Designing a minibinder for YbaK, worked as problems

One lysine stands out on this target: a positive charge on a strand, with an isoleucine on either side. The target is YbaK, a deacylase that removes cysteine wrongly loaded onto tRNA. The binder is a 67-residue minibinder. Structures and outcomes here all come from a prediction model, not from measurement, and real binding may differ.

Target sequence: MHVAESLGEDINQVFKTLVLRGDKTGHFVCVIPGDEEVNLKLAAKVSGNKSCDMIPMKELLPTTGYIRGACSPVGMKKHFPTYIHHTCIHYPFIYVSAGQRGLQIKIDPNELIRLVKAEVCTLF
Starting binder sequence: MKKLTKVTNKPVYVVREHKGKIYELEDGLYKDENGEYYFRHIDKKGKVTFVPMSKMAKVMKKYIEEQ

The lysine is target K106, between I105 and I107. In the starting model, binder Y13 pairs with it backbone to backbone, and binder E24 forms a salt bridge with it. Nearby, binder V14 and R16 meet target L103, Y37 covers V74, G75 and L115, and a helix carrying M53, A57 and M60 lies against the loops. Each variant below is made on the incumbent, the best design so far, and compared with it.

Problem: Y13->Q replaces an aromatic residue on the binder's first strand. Y13 touches target F93 and K106 and pairs with K106 through its backbone. Does the ring matter?

Solution: Computed binding stays about level, so the incumbent remains. Q13 keeps the backbone pairing and the K106 contact but loses F93. Perhaps the contacts that survive count for more than the ring.

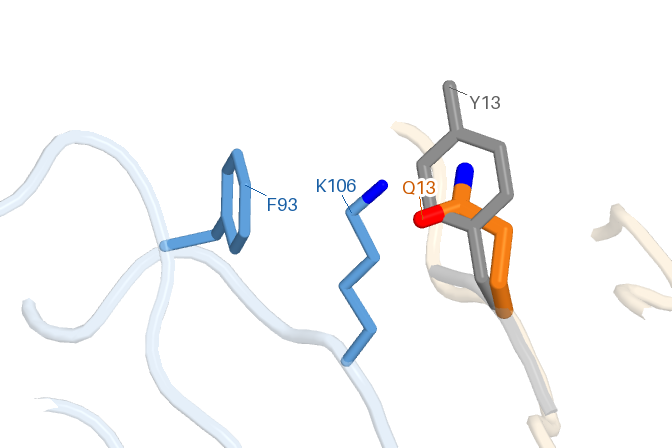
Y13->Q with target F93 and K106; the old side chain is gray, the new one orange and the target's residues blue. Each close-up shows one of several predicted models, with close polar atoms joined by dashes; some don't hold up in repeat predictions, and the text doesn't count them.

Problem: Y37->F + K55->E. Y37, on the third strand, covers target V74, G75 and L115; K55, on the helix, only grazes Q100. What happens when one loses a hydroxyl and the other reverses its charge?

Solution: This is a better predicted binder and becomes the incumbent, with both edits kept. F37 holds all three contacts, and E55 still only grazes Q100. A purely apolar ring may suit V74 and L115 better, but the two edits are not separated.

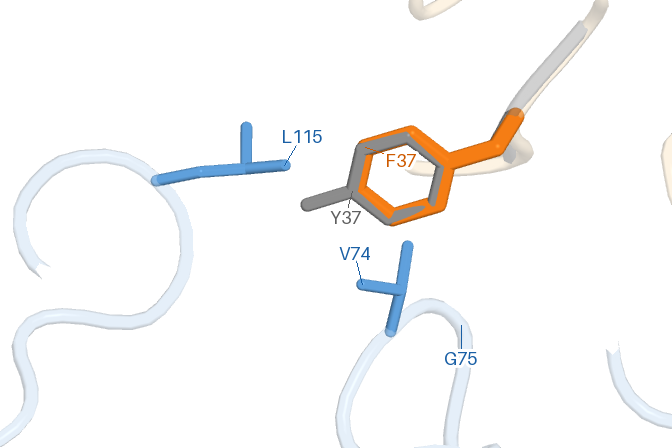
Y37->F beside target V74, G75 and L115.

Problem: N9->S + M53->I + S54->N. N9, in a loop, makes a backbone hydrogen bond to target E111. On the helix, M53 touches V74 and A98, and both M53 and S54 hydrogen-bond to Q100 through their backbones. Can all three change?

Solution: The variant is predicted to impair binding and is dropped. S9 gains a second hydrogen bond to E111, and N54 keeps its bond to Q100. I53 keeps only V74, possibly because it is shorter than methionine. The share of each edit is unknown.

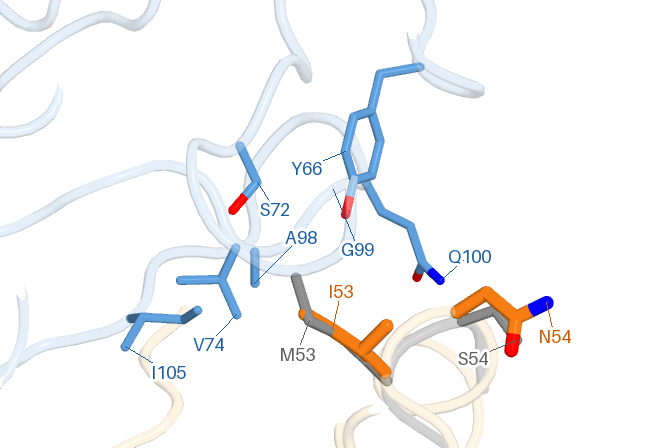
M53->I and S54->N near target Y66, S72, V74, A98, G99, Q100 and I105.

Problem: R16->P + E24->K. The R16 side chain hydrogen-bonds to the backbone of target R101 and G102 and touches L103. E24, on the second strand, holds the salt bridge to K106. What follows if both change?

Solution: Computed binding goes down by a large margin, and the incumbent stays. P16 makes only faint contact, while K24 sets a positive charge near K106, where repulsion is likely. E17 gains bonds to G102 and Q104, without rescuing the design. The edits are not tested apart.

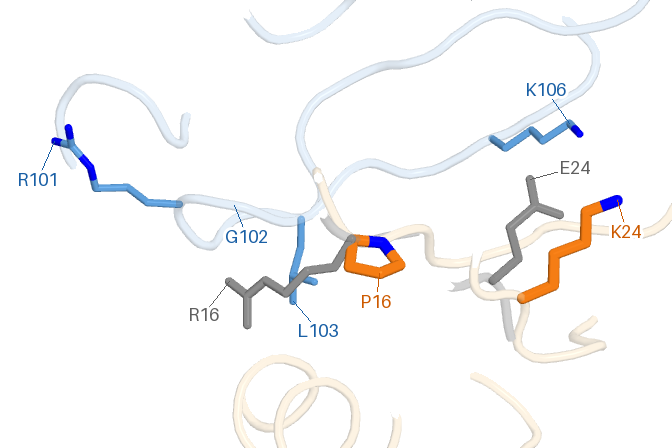
R16->P and E24->K near target R101, G102, L103 and K106.

Problem: V12->Y + F37->L. V12, on the first strand, touches target I107; F37 covers V74, G75 and L115. Is a larger residue at one site and a non-aromatic one at the other a good trade?

Solution: It is a poorer predicted binder, so neither edit is kept. Y12 reaches I105 as well as I107, but L37 keeps only V74, and F39 and M53 lose contacts too. Losing the broad ring at 37 may be the cost, though Y12 could share the blame.

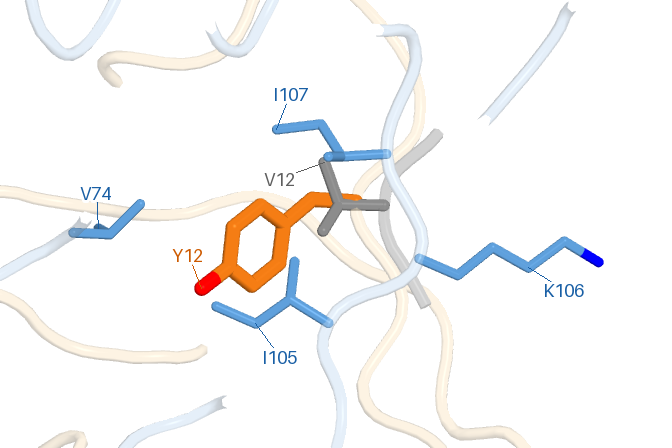
V12->Y near target V74, I105, K106 and I107.

Problem: K10->G + V12->M. K10, in a loop, forms a salt bridge with target D108, touches E111 and hydrogen-bonds to E111 through its backbone. V12 touches I107. Can a longer apolar residue make up for a missing charge?

Solution: The variant is predicted to impair binding, and the incumbent holds. G10 keeps only the backbone bond, while M12 touches I105 and I107. Glycine has no charge to offer D108 and E111, a likely loss, but M12 is not ruled out as a cause.

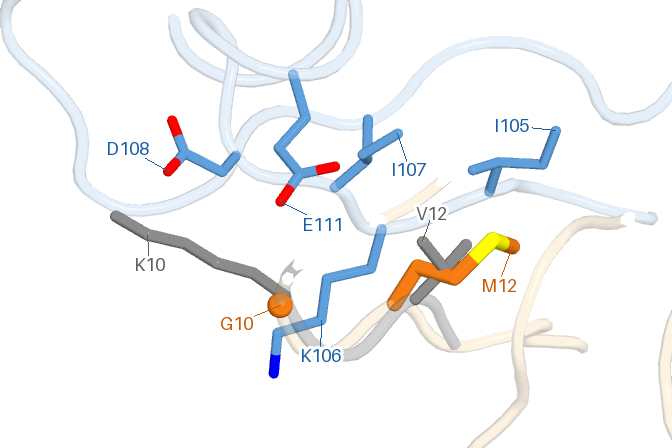
V12->M and K10->G near target I105, K106, I107, D108 and E111.

Problem: N9->Y + Y13->E. N9 bonds to target E111 through its backbone, and Y13 pairs with K106. Does a negative charge opposite that lysine, plus a new ring at 9, help?

Solution: Computed binding goes down, and both edits are discarded. Yet E13 gains a salt bridge with K106, and Y9 adds contacts with E111 and R114. The contacts do not explain the result.

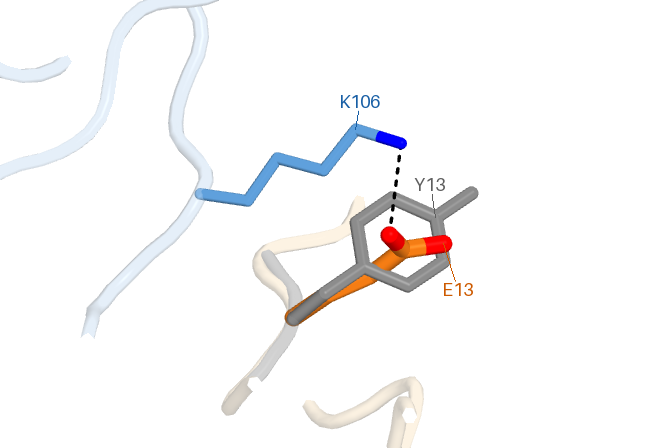
Y13->E beside target K106.

Problem: V14->S. V14, on the first strand, rests against target L103. What does a small polar residue do there?

Solution: Alone, this edit makes a poorer predicted binder, and V14 stays. S14 only grazes L103 and Q104, and neighbouring R16 loses its bonds to R101 and G102 as well as its L103 contact. Serine probably offers too little apolar surface to L103.

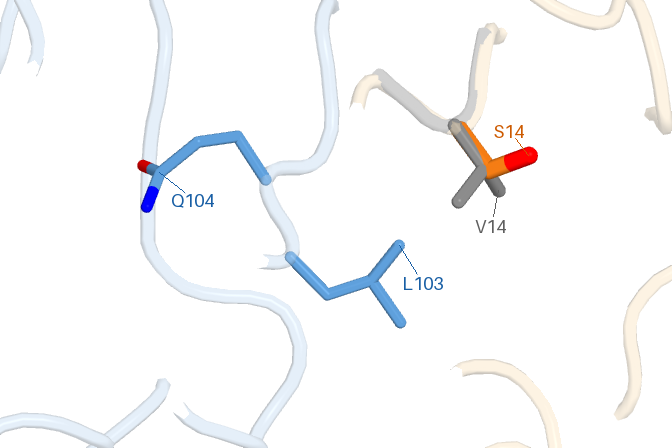
V14->S near target L103 and Q104.

Problem: E17->K + E24->D. E17 has no steady contact in the incumbent, while E24 holds the salt bridge to target K106. Is aspartate, with the same charge on a shorter side chain, an adequate stand-in?

Solution: The variant is predicted to impair binding and is set aside. D24 has no steady contact, and K17 only brushes L7. The lost salt bridge is a natural suspect, but this pair cannot settle it.

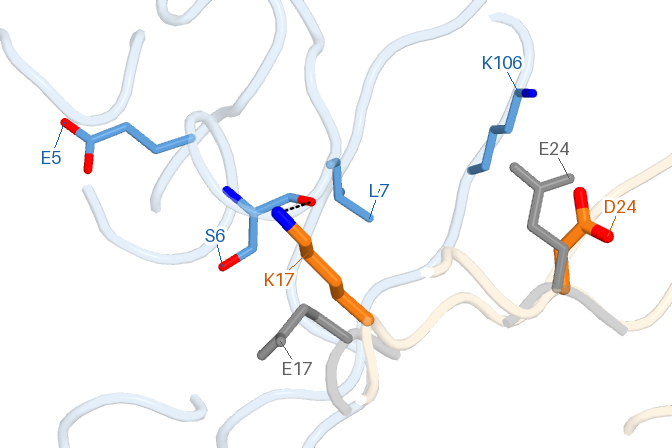
E24->D and E17->K near target E5, S6, L7 and K106.

Problem: E24->D, now alone. The glutamate's contact is again the salt bridge to target K106. Does the shorter acid cope when nothing else changes?

Solution: Computed binding goes down here too, so E24 remains. D24 again has no steady contact with the target. The charge is unchanged, so the likely fault is length.

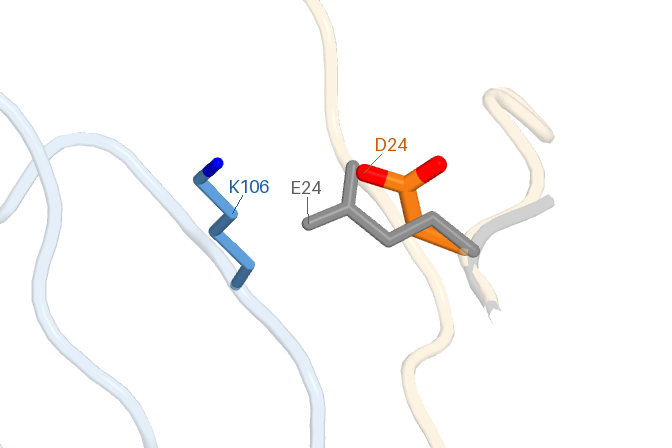
E24->D beside target K106.

Problem: F37->V. F37 covers target V74, G75 and L115. Is a small apolar residue enough?

Solution: By itself, the edit gives a poorer predicted binder, and F37 stays. V37 keeps only V74. K31 picks up L115, but A57 loses its backbone bond to Q100. Valine is apolar too, so size seems to matter.

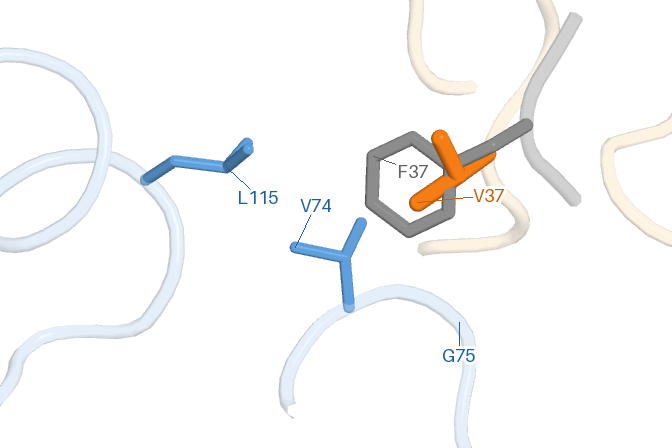
F37->V near target V74, G75 and L115.

Problem: T8->V + R16->Q + K31->Q. T8, in a loop, grazes target E111 and R114. The R16 side chain bonds to the backbone of R101 and G102 and touches L103. K31 has no steady contact. What does removing two positive charges and a hydroxyl do?

Solution: The variant is predicted to improve binding and becomes the incumbent, carrying all three edits. V8 now rests on E111, and Q16 keeps L103 but loses both hydrogen bonds. N9 and K10 also lose their backbone bonds to E111. The contacts do not explain the gain, and no single edit can claim it.

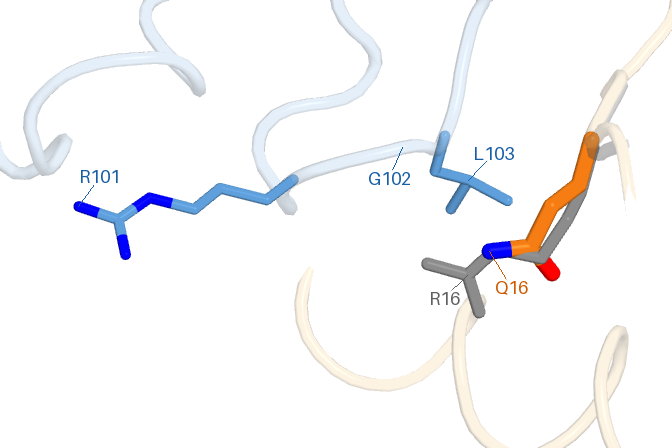
R16->Q near target R101, G102 and L103.

Problem: Q16->Y + F37->H. Q16 touches target L103; F37 covers V74, G75 and L115. Can a ring at 16 offset a more polar ring at 37?

Solution: Computed binding is about level, and the incumbent is kept. Y16 touches G102 and L103, while H37 holds only V74. A gain at 16 might be masking a loss at 37, but the pair does not show it.

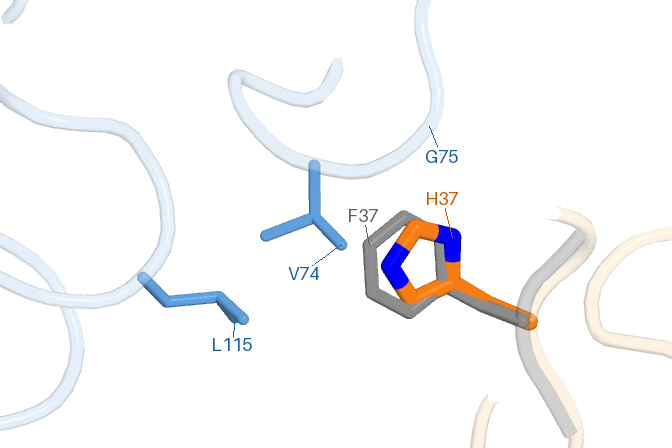
F37->H near target V74, G75 and L115.

Problem: V48->P. V48 lies on the fourth strand, with no steady contact with the target. Does a change here register?

Solution: Hardly: predicted binding is about the same, and V48 stays. P48 touches nothing on the target either, which fits a position away from the interface.

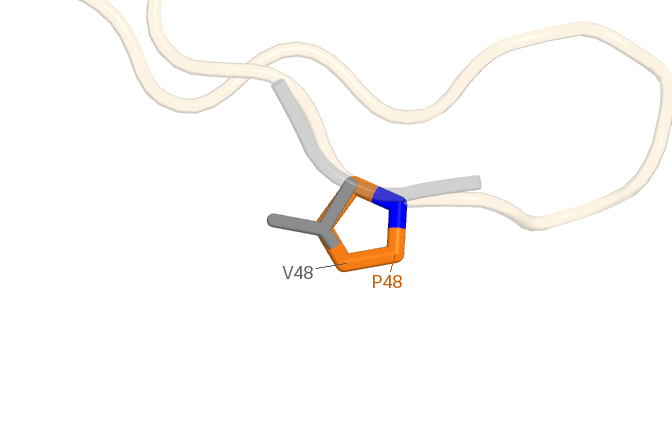
V48->P, with no target residue close enough to be drawn.

Problem: F37->E + S54->L + E55->I. F37 covers target V74, G75 and L115, while S54 and E55 only graze Q100. What if a charge enters the apolar site as the helix turns greasier?

Solution: This is a far poorer predicted binder, and all three edits are rejected. E37 keeps V74 and its side chain bonds to the backbone of G75, but L115 is lost. L54 finds Y66; I55 finds nothing. A charge probably sits badly against V74 and L115, though the helix edits may contribute.

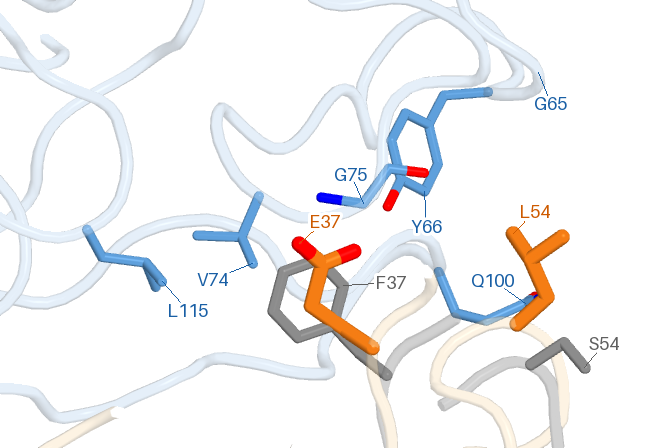
F37->E and S54->L near target G65, Y66, V74, G75, Q100 and L115.

Problem: I22->R + E55->L + M60->Y. I22, on the second strand, touches target L7; M60, on the helix, touches L103; E55 grazes Q100. Do these larger or greasier replacements find partners?

Solution: Only one does, and the variant is predicted to impair binding, so none is kept. R22 hydrogen-bonds to Q104, but L55 and Y60 have no steady contact. Lost apolar contacts with L7 and L103 may be to blame; the edits are not separated.

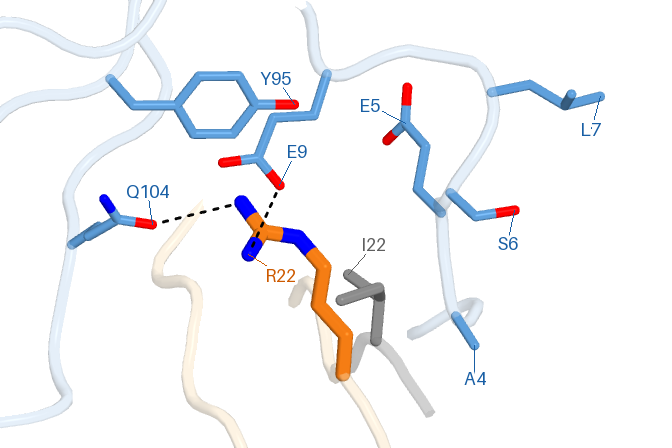
I22->R near target A4, E5, S6, L7, E9, Y95 and Q104.

Problem: V14->L. V14 rests on target L103. Does a slightly larger apolar side chain change anything?

Solution: Yes, computed binding goes up, and L14 joins the incumbent. It still touches L103, the Q16 side chain now bonds to the backbone of G102, and M53 reaches I105, though M56 leaves L103. More apolar surface against L103 is a plausible reason.

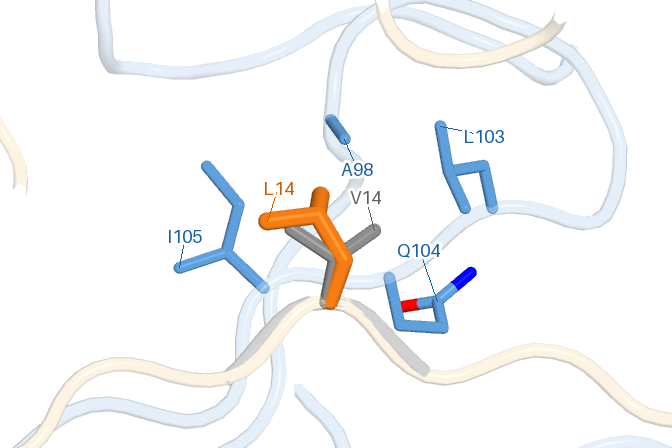
V14->L near target A98, L103, Q104 and I105.

Problem: L14->P. L14 touches target L103 from the middle of a strand. Can proline, also apolar, replace it?

Solution: It is a poorer predicted binder, and L14 stays. P14 only grazes Q104, and Q16 loses both G102 and L103. Proline's smaller side chain probably cannot fill leucine's place.

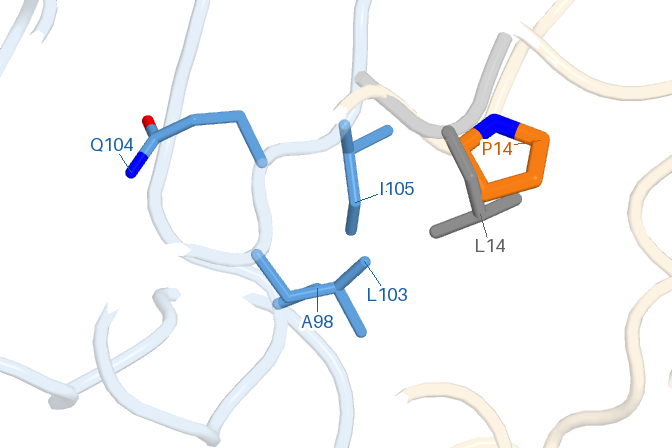
L14->P near target A98, L103, Q104 and I105.

The last incumbent is therefore the best design. It carries Y37->F, K55->E, T8->V, R16->Q, K31->Q and V14->L, and is predicted to bind far better than the start.

Final binder sequence: MKKLTKVVNKPVYLVQEHKGKIYELEDGLYQDENGEFYFRHIDKKGKVTFVPMSEMAKVMKKYIEEQ

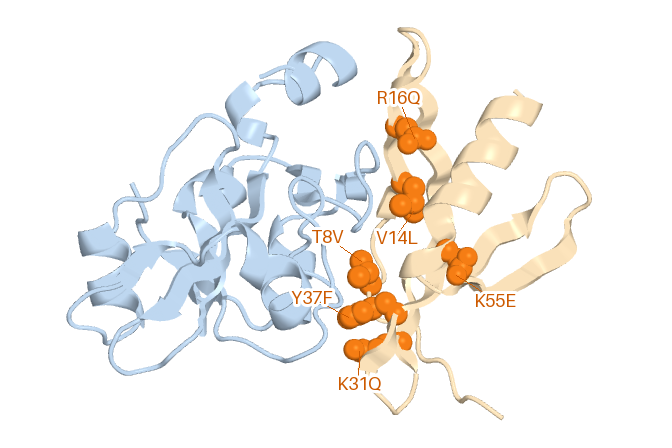
The whole final complex, target pale blue and binder pale orange, with the side chains that differ from the start as orange spheres.

What does this target want from a binder? The predictions favor a glutamate at 24, long enough to reach target K106; aspartate fails there even alone, and lysine appears in a far poorer variant. They favor leucine at 14 against L103, over valine, serine and proline. At 37 they favor phenylalanine over V74, G75 and L115. Valine is poorer alone, and leucine and glutamate are poorer in company; histidine came out level, but beside another edit.

Other advice is less certain. Keeping K10 near D108 and E111, V12 on I107, I22 on L7, and M53 and M60 on the helix is favored, but their replacements were only tried in combination. Glutamine at 16 arrived with two other edits, so its own value is open. Position 13 tolerates glutamine, and 48 seems free to vary. Above all, avoid a positive charge facing K106, a small or polar residue against L103, and a charge against V74 and L115. New contacts alone are no guarantee: several poorer variants gained some.